Designing a nanobody against a glucose PTS IIA component

A phenylalanine set in a loop, with two histidines nearby, marked the surface studied here. It belonged to the IIA component of a glucose-subfamily phosphotransferase system (PTS) from Bacillota.

Target sequence: MIKIFKSLKNNQKNTNNVYAVVNGVSFNLEYVDDNVFSKKVMGEGVAIVPTSSEVCAPCAGVLTTLFPTGHAFGITRDDGVEILVHIGLDTVNLKGKGFTILKKKNQKVGAGEKIIKLDLNYLRNENIDYTIMIVFLDTKGKTLKLEKYGKVTAGKSIITVM

Starting nanobody (VHH): DVQLVESGGGLVQAGGSLRLSCAASGFTERNLASYWGRQAPGKGREWVSGINYDGDRTAYASSVKGRFTISRDNAKNTLYLQMNNLKPEDTALYYCARLTIVDSISLPTYWGQGTQVTVSS

Predicted complex (target, then binder):
């Protein structure tokens, strides 16, 4: 009985984990082909080359930022941690083409909730680098522990523990 | 109206120093990061240095690391670039840019007209 409660309690207490936002292959942010991201000017992060089209929330929180073009969004957790999810390089220039917004700014969301849908065929045909960057803009002094890079599943694979 | 105004450029001999300033006004969007770029005659734009809002994360292009220092004064809404040991290849139009949360991080929405730096041999 205690073992079962501990297992259920652990699943419910994993709310501090930050999850992959898309199926794909994660790698060190330093290898992104953009100096602002690769030099970590805005903070630490993880990059993912997507193999799926639905970009989900990396954690529970409020969508305090949702770009009208759909190429990026930001989530603020209840503890004040701020996370930016930026989809692709130079994707603001698409003026919303290839992105479908599924949520509203200031909406509360849970980890794994779908936020943006990608048209991967369109992005591939336009030769767009659609690597997704997850950047910790404000950690509120918490220690980030980056998980091992590799194959990730949206809403299930942990990319960082804080 | 949003505005970025660079100043502090000029003519300087090799080995000299200049300090560039970039005054920001009219911004209501959250500032994520600021950076300096430069464009030499007949060449493309080159990223030079970046800094986050709190000033505790900085980065430099390899061509300027150890010679240039980026800083900011948030009370004055001003970005700085201290350029030491200047070389003729540093000759360029220097501009600042602001990255806000409403725009792409890799493509700044707002940038200034620039200030000319000319380094003579």

All structures and binding outcomes described here came from computational prediction, and none was measured. Residues are numbered sequentially along each chain, not by an antibody scheme, and belong to the nanobody unless marked as the target's. Each mutant was made from the template, the best design so far, and compared with it.

1. N52I/V102I was predicted to impair binding severely. In the starting design, N52 in CDR2 grazed target V41, and V102 in CDR3 rested against target F67. Both replacements added hydrophobic bulk, but the mutant could not be placed reliably, so the cause remained unclear.

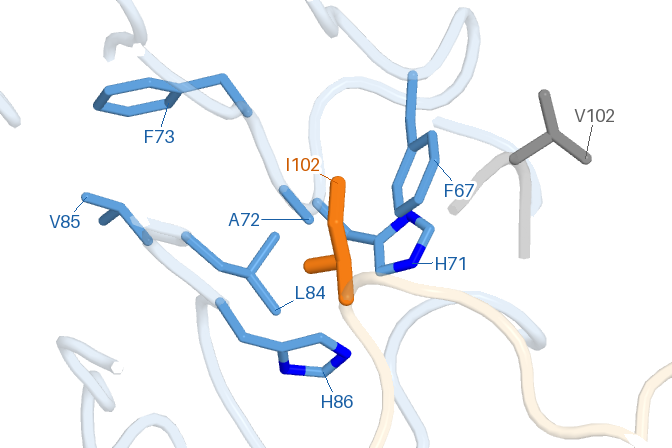
V102I near target F67, H71 and H86, with the old side chain in gray, the new one in orange and target residues in blue. Here and below, any dashes link polar atoms that lie close in one sampled model; the text follows the consensus of the predictions, so the two can differ.

2. N52W/I101H sharply decreased predicted affinity. I101 in CDR3 had lain against target T65 and F67, and no dependable pose remained. Polar histidine may have suited that patch poorly, or tryptophan may have been too large at 52.

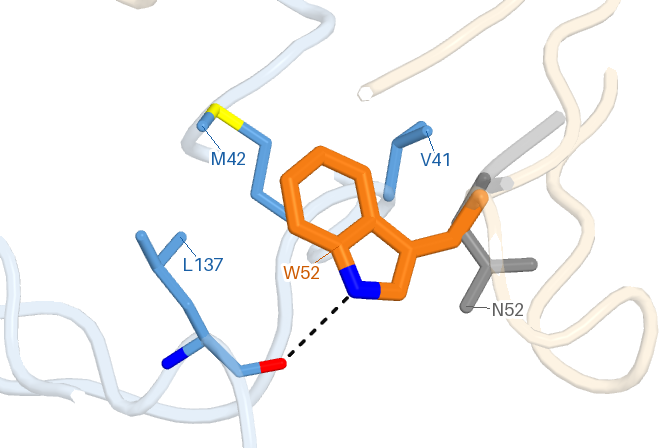
N52W beside target V41, M42 and L137.

3. N52F/S106N was predicted to be highly damaging. S106 in CDR3 had formed a hydrogen bond with target D90, and its replacement's contacts were uncertain. Another large group at 52 suggested limited room near target V41, although that change was not tested alone.

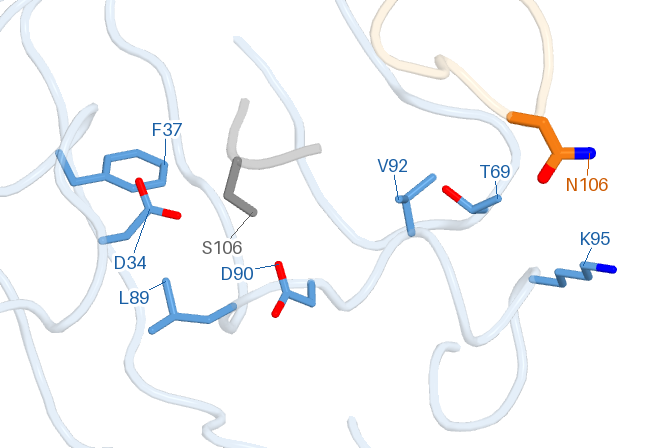
S106N near target D34, D90 and V92.

4. With I51W/R57W, the nanobody was predicted to bind far more weakly. In CDR2, I51 had only brushed target V41, while R57 lay along target V41 and G43. Two rigid indoles may have crowded this loop, but there was no trustworthy pose to confirm it.

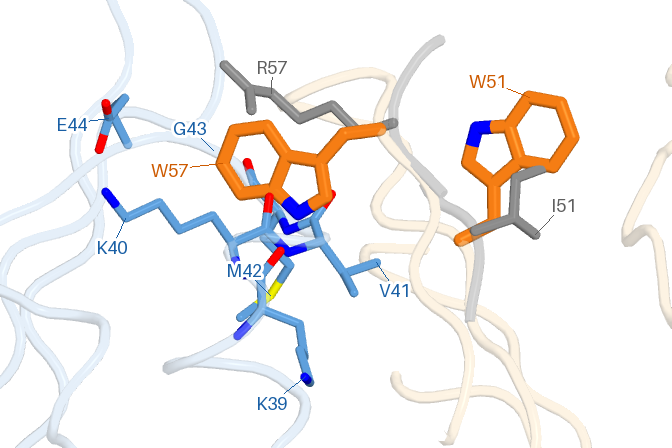
I51W/R57W beside the target stretch from K39 to E44.

5. D103Y/I105N was predicted to be tolerated, with no clear change, and the template was kept. Tyrosine at 103 skimmed target F67 as aspartate had. N105 gave up the contacts of I105 with target V36, F37 and M42, suggesting that this CDR3 packing was dispensable or somehow offset.

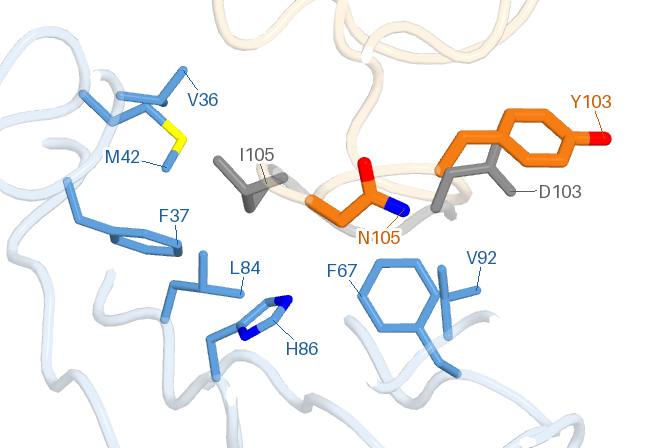
D103Y/I105N with target V36, F37, M42 and F67.

6. L99G/S106G was predicted to destabilize the complex. It removed two CDR3 side chains, the leucine against target V36 and the serine bonded to target D90, and left the pose uncertain. Lost contacts or a floppier loop could have been responsible.

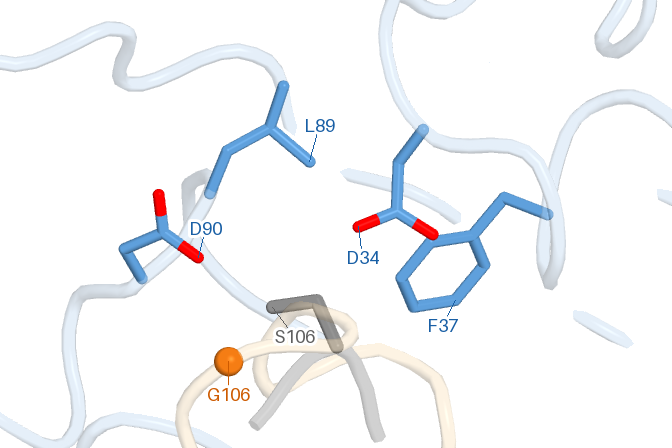
S106G near target D34, F37, L89 and D90.

7. Predicted affinity decreased with L32Y/N52D/S106D. L32 in CDR1 had nestled against target M42 and L137. Tyrosine may have fitted there less well, and D106 may have repelled target D90, but no reliable pose supported either idea.

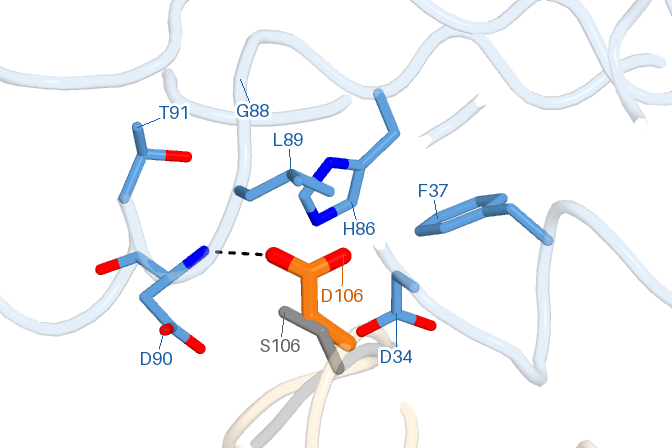
S106D near target D34, H86 and D90.

8. D54K/D103E/S106G was predicted to improve binding, and it became the template. D54 in CDR2 had lacked a steady partner, whereas K54 formed a salt bridge with target D138. E103, one carbon longer than aspartate, formed another with target K105. G106 traded the bond to target D90 for light contact with target F67, T69, H71 and V92, suggesting that CDR3 had shifted. Elsewhere, A33 met target M42, W47 met target V41, and R57 bonded to the backbone of target K40, while I101 left target T65. No single replacement could be credited.

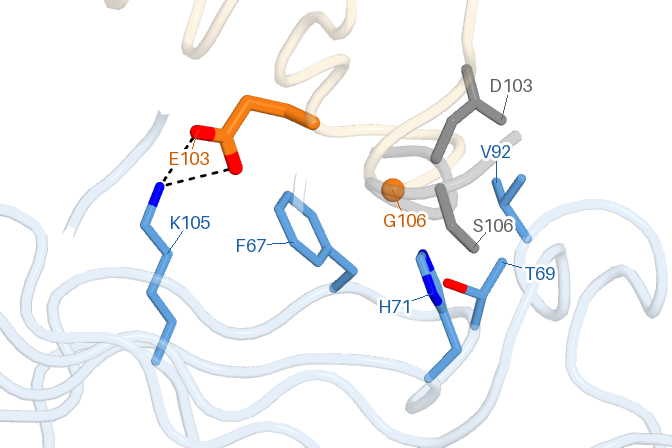
D103E/S106G with target F67, T69, H71, V92 and K105.

9. The R57N/L99I mutant was predicted to bind more weakly than the new template. N57 formed hydrogen bonds to the backbone of target K40 and V41 but lacked arginine's packing. Residue 99 moved from target M42 to V36, and A33 also left target M42. Backbone hydrogen bonds from I105 to target T69 and from L107 to target H71 disappeared, so the branching of isoleucine may have displaced CDR3.

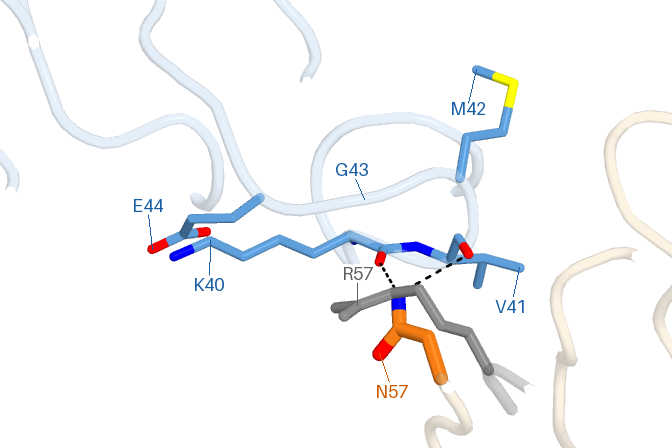
R57N beside target K40, V41 and G43.

10. R57N/A59G was predicted to impair binding. N57 kept contact with target V41 but lost target G43 and the bond to target K40. A59 in CDR2 had pressed against target K39, which glycine scarcely reached. Both shorter residues apparently covered this stretch less well.

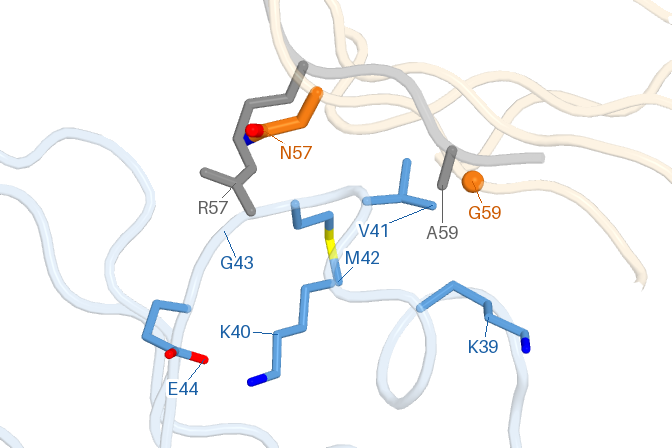
R57N/A59G with target K39, K40, V41 and G43.

11. V102A/G106S was predicted to destabilize the complex greatly. Residue 102 remained marginal to target F67, and the restored serine found no steady partner. L107 lost its backbone bond to target H71, A33 left target M42, and W47 left target V41. Glycine may have permitted the template's loop shape, although V102A could also have mattered.

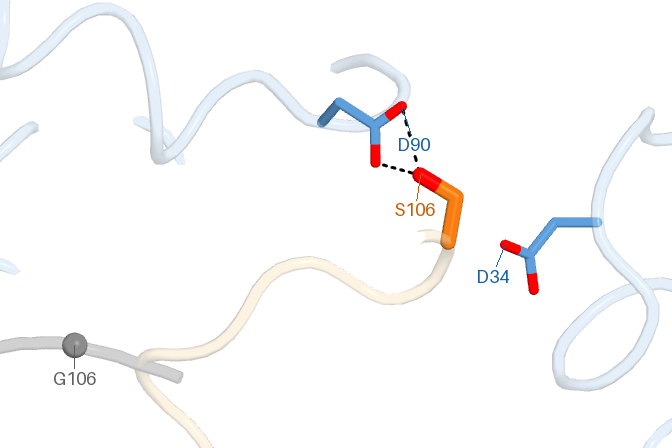
G106S near target D34 and D90.

12. G50F/N52M/R57D brought a large decrease in predicted affinity and no credible pose. G50 and N52 had both sat at the edge of target V41, where added bulk may have clashed. Short, acidic aspartate was also unlikely to reproduce the reach of R57 along target K40, V41 and G43.

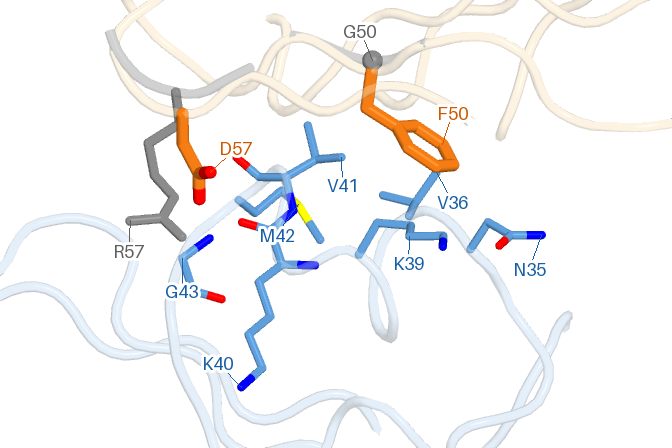
G50F/R57D near target K39, K40, V41 and G43.

13. I101M/S104T was predicted to be advantageous and was carried forward. M101 kept target F67 and regained target T65, while threonine at 104, like serine, only brushed target P68. The contacts pointed to the longer, flexible methionine, though the two replacements were not separated.

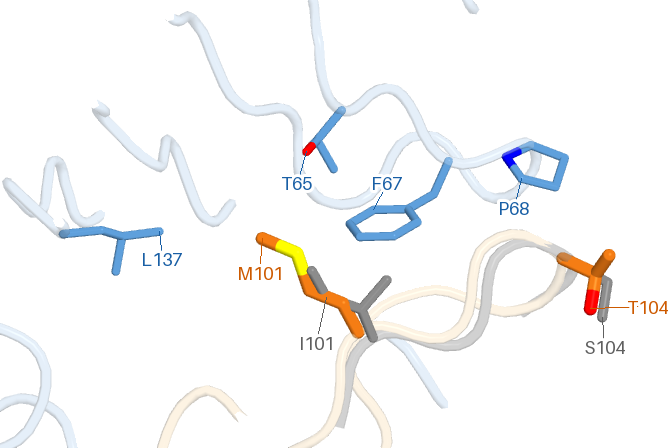
I101M/S104T with target T65, F67 and P68.

14. Y53R/L99V was predicted to be very damaging. Residue 53 in CDR2 stayed peripheral, moving from target E82 and L137 toward target D138. V99, like I99 earlier, met target V36 instead of M42. L107 gained packing with target H86 and E103 with target K105, but A33 left target M42, W47 left target V41, and I105 lost its bond to target T69. Branching close to the backbone again seemed ill suited to 99.

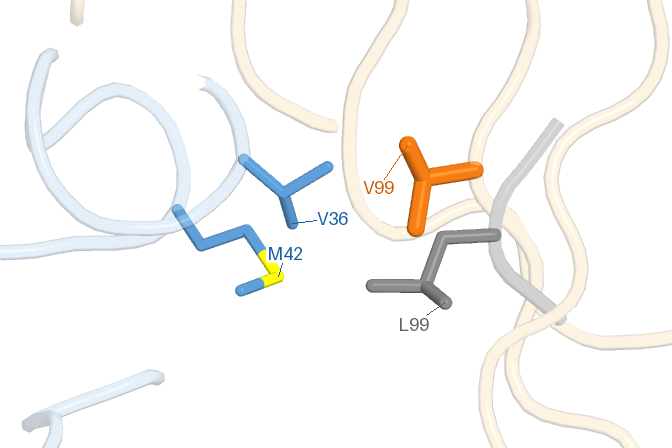
L99V with target V36 and M42.

15. With Y53P/P108I, the nanobody was predicted to bind much more tightly, and this became the template. In CDR3, I108 settled against target V92, which proline had hardly reached, and L107 gained target H86. P53 had no steady contact, and A33 left target M42. Better hydrophobic coverage by CDR3 was a plausible reason, though proline might also have helped to shape CDR2.

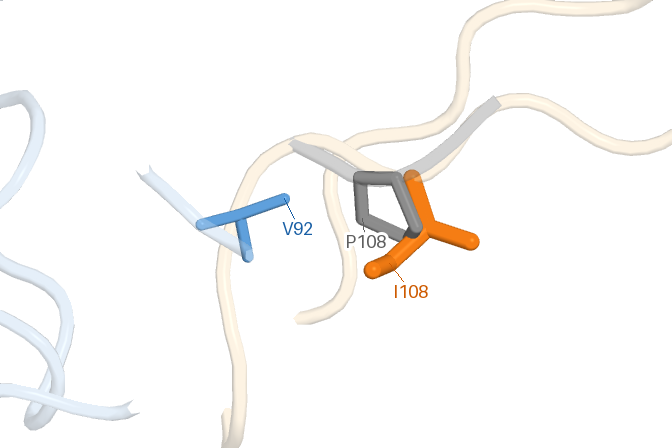
P108I beside target V92.

16. A33V/E103R was predicted to impair binding greatly, and the mutant had no dependable placement. Arginine put a positive charge where E103 had paired with target K105. Valine may also have crowded target V36, V41 and M42, which A33 had lightly touched.

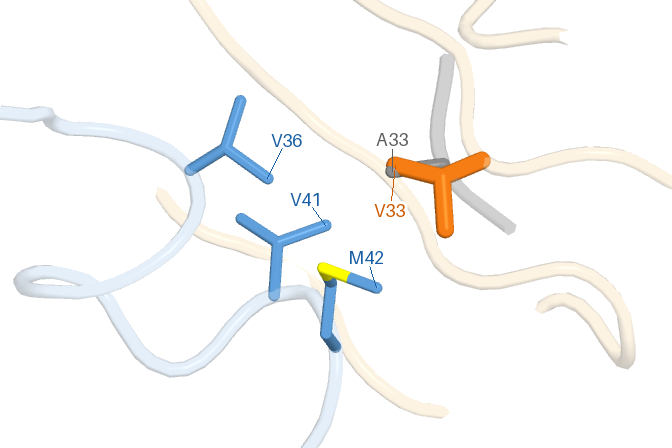
A33V near target V36, V41 and M42.

17. Predicted affinity decreased steeply with A59L/T104Y. Residue 59 shifted from target K39 to K40 and V41, and Y104 leaned more fully on target P68. A33, R57 and L107 also gained contacts, but Y35 left target V36, W47 left target N35, and I105 lost its bond to target T69. The larger side chains may have pushed the nanobody out of register.

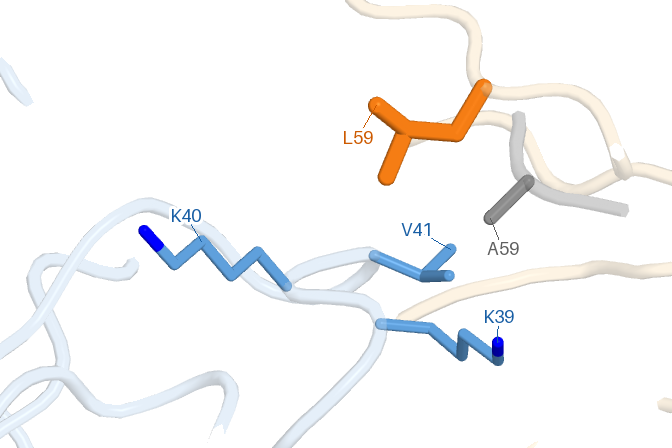
A59L beside target K39, K40 and V41.

The best design was mutant 15, which carried Y53P/D54K/I101M/D103E/S104T/S106G/P108I. It had a confidently modelled interface and was predicted to bind far more tightly than the starting nanobody.

Final sequence: DVQLVESGGGLVQAGGSLRLSCAASGFTERNLASYWGRQAPGKGREWVSGINPKGDRTAYASSVKGRFTISRDNAKNTLYLQMNNLKPEDTALYYCARLTMVETIGLITYWGQGTQVTVSS

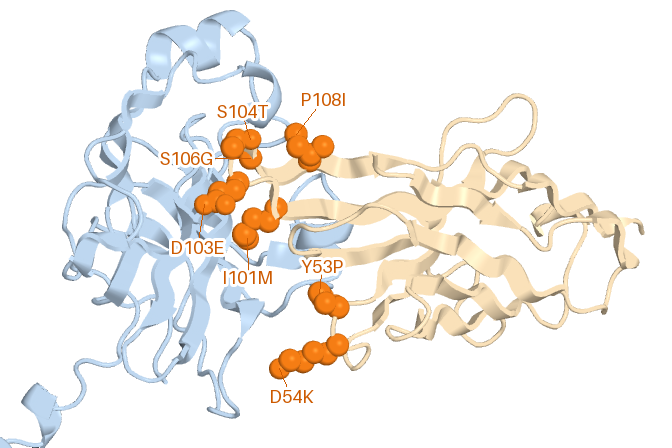
The final complex, with the target in pale blue, the nanobody in pale orange and side chains that differ from the start as orange spheres.

The predictions favored a CDR3 that covered the target's phenylalanine and histidine patch with aliphatic side chains: M101 on target T65 and F67, L107 on target F67, H71, L84 and H86, and I108 on target V92. Backbone hydrogen bonds from I105 and L107, on either side of G106, tied the loop to target T69 and H71. Salt bridges joined R30 to target E82 and E103 to target K105, whereas the K54 bridge was not among the final contacts.

Along the target stretch from N35 to G43, the predictions favored the original residues: leucines at 32 and 99 on target M42, aromatic Y35 on target V36, framework W47 on target N35, K39 and V41, long R57 along the target loop, and small A59 on target K39. They disfavored added bulk at 33, 50 to 52 and 59, shorter side chains at 57, glycine, valine or isoleucine at 99, and a positive charge at 103. Each of these cautions was inferred from mutants carrying several replacements.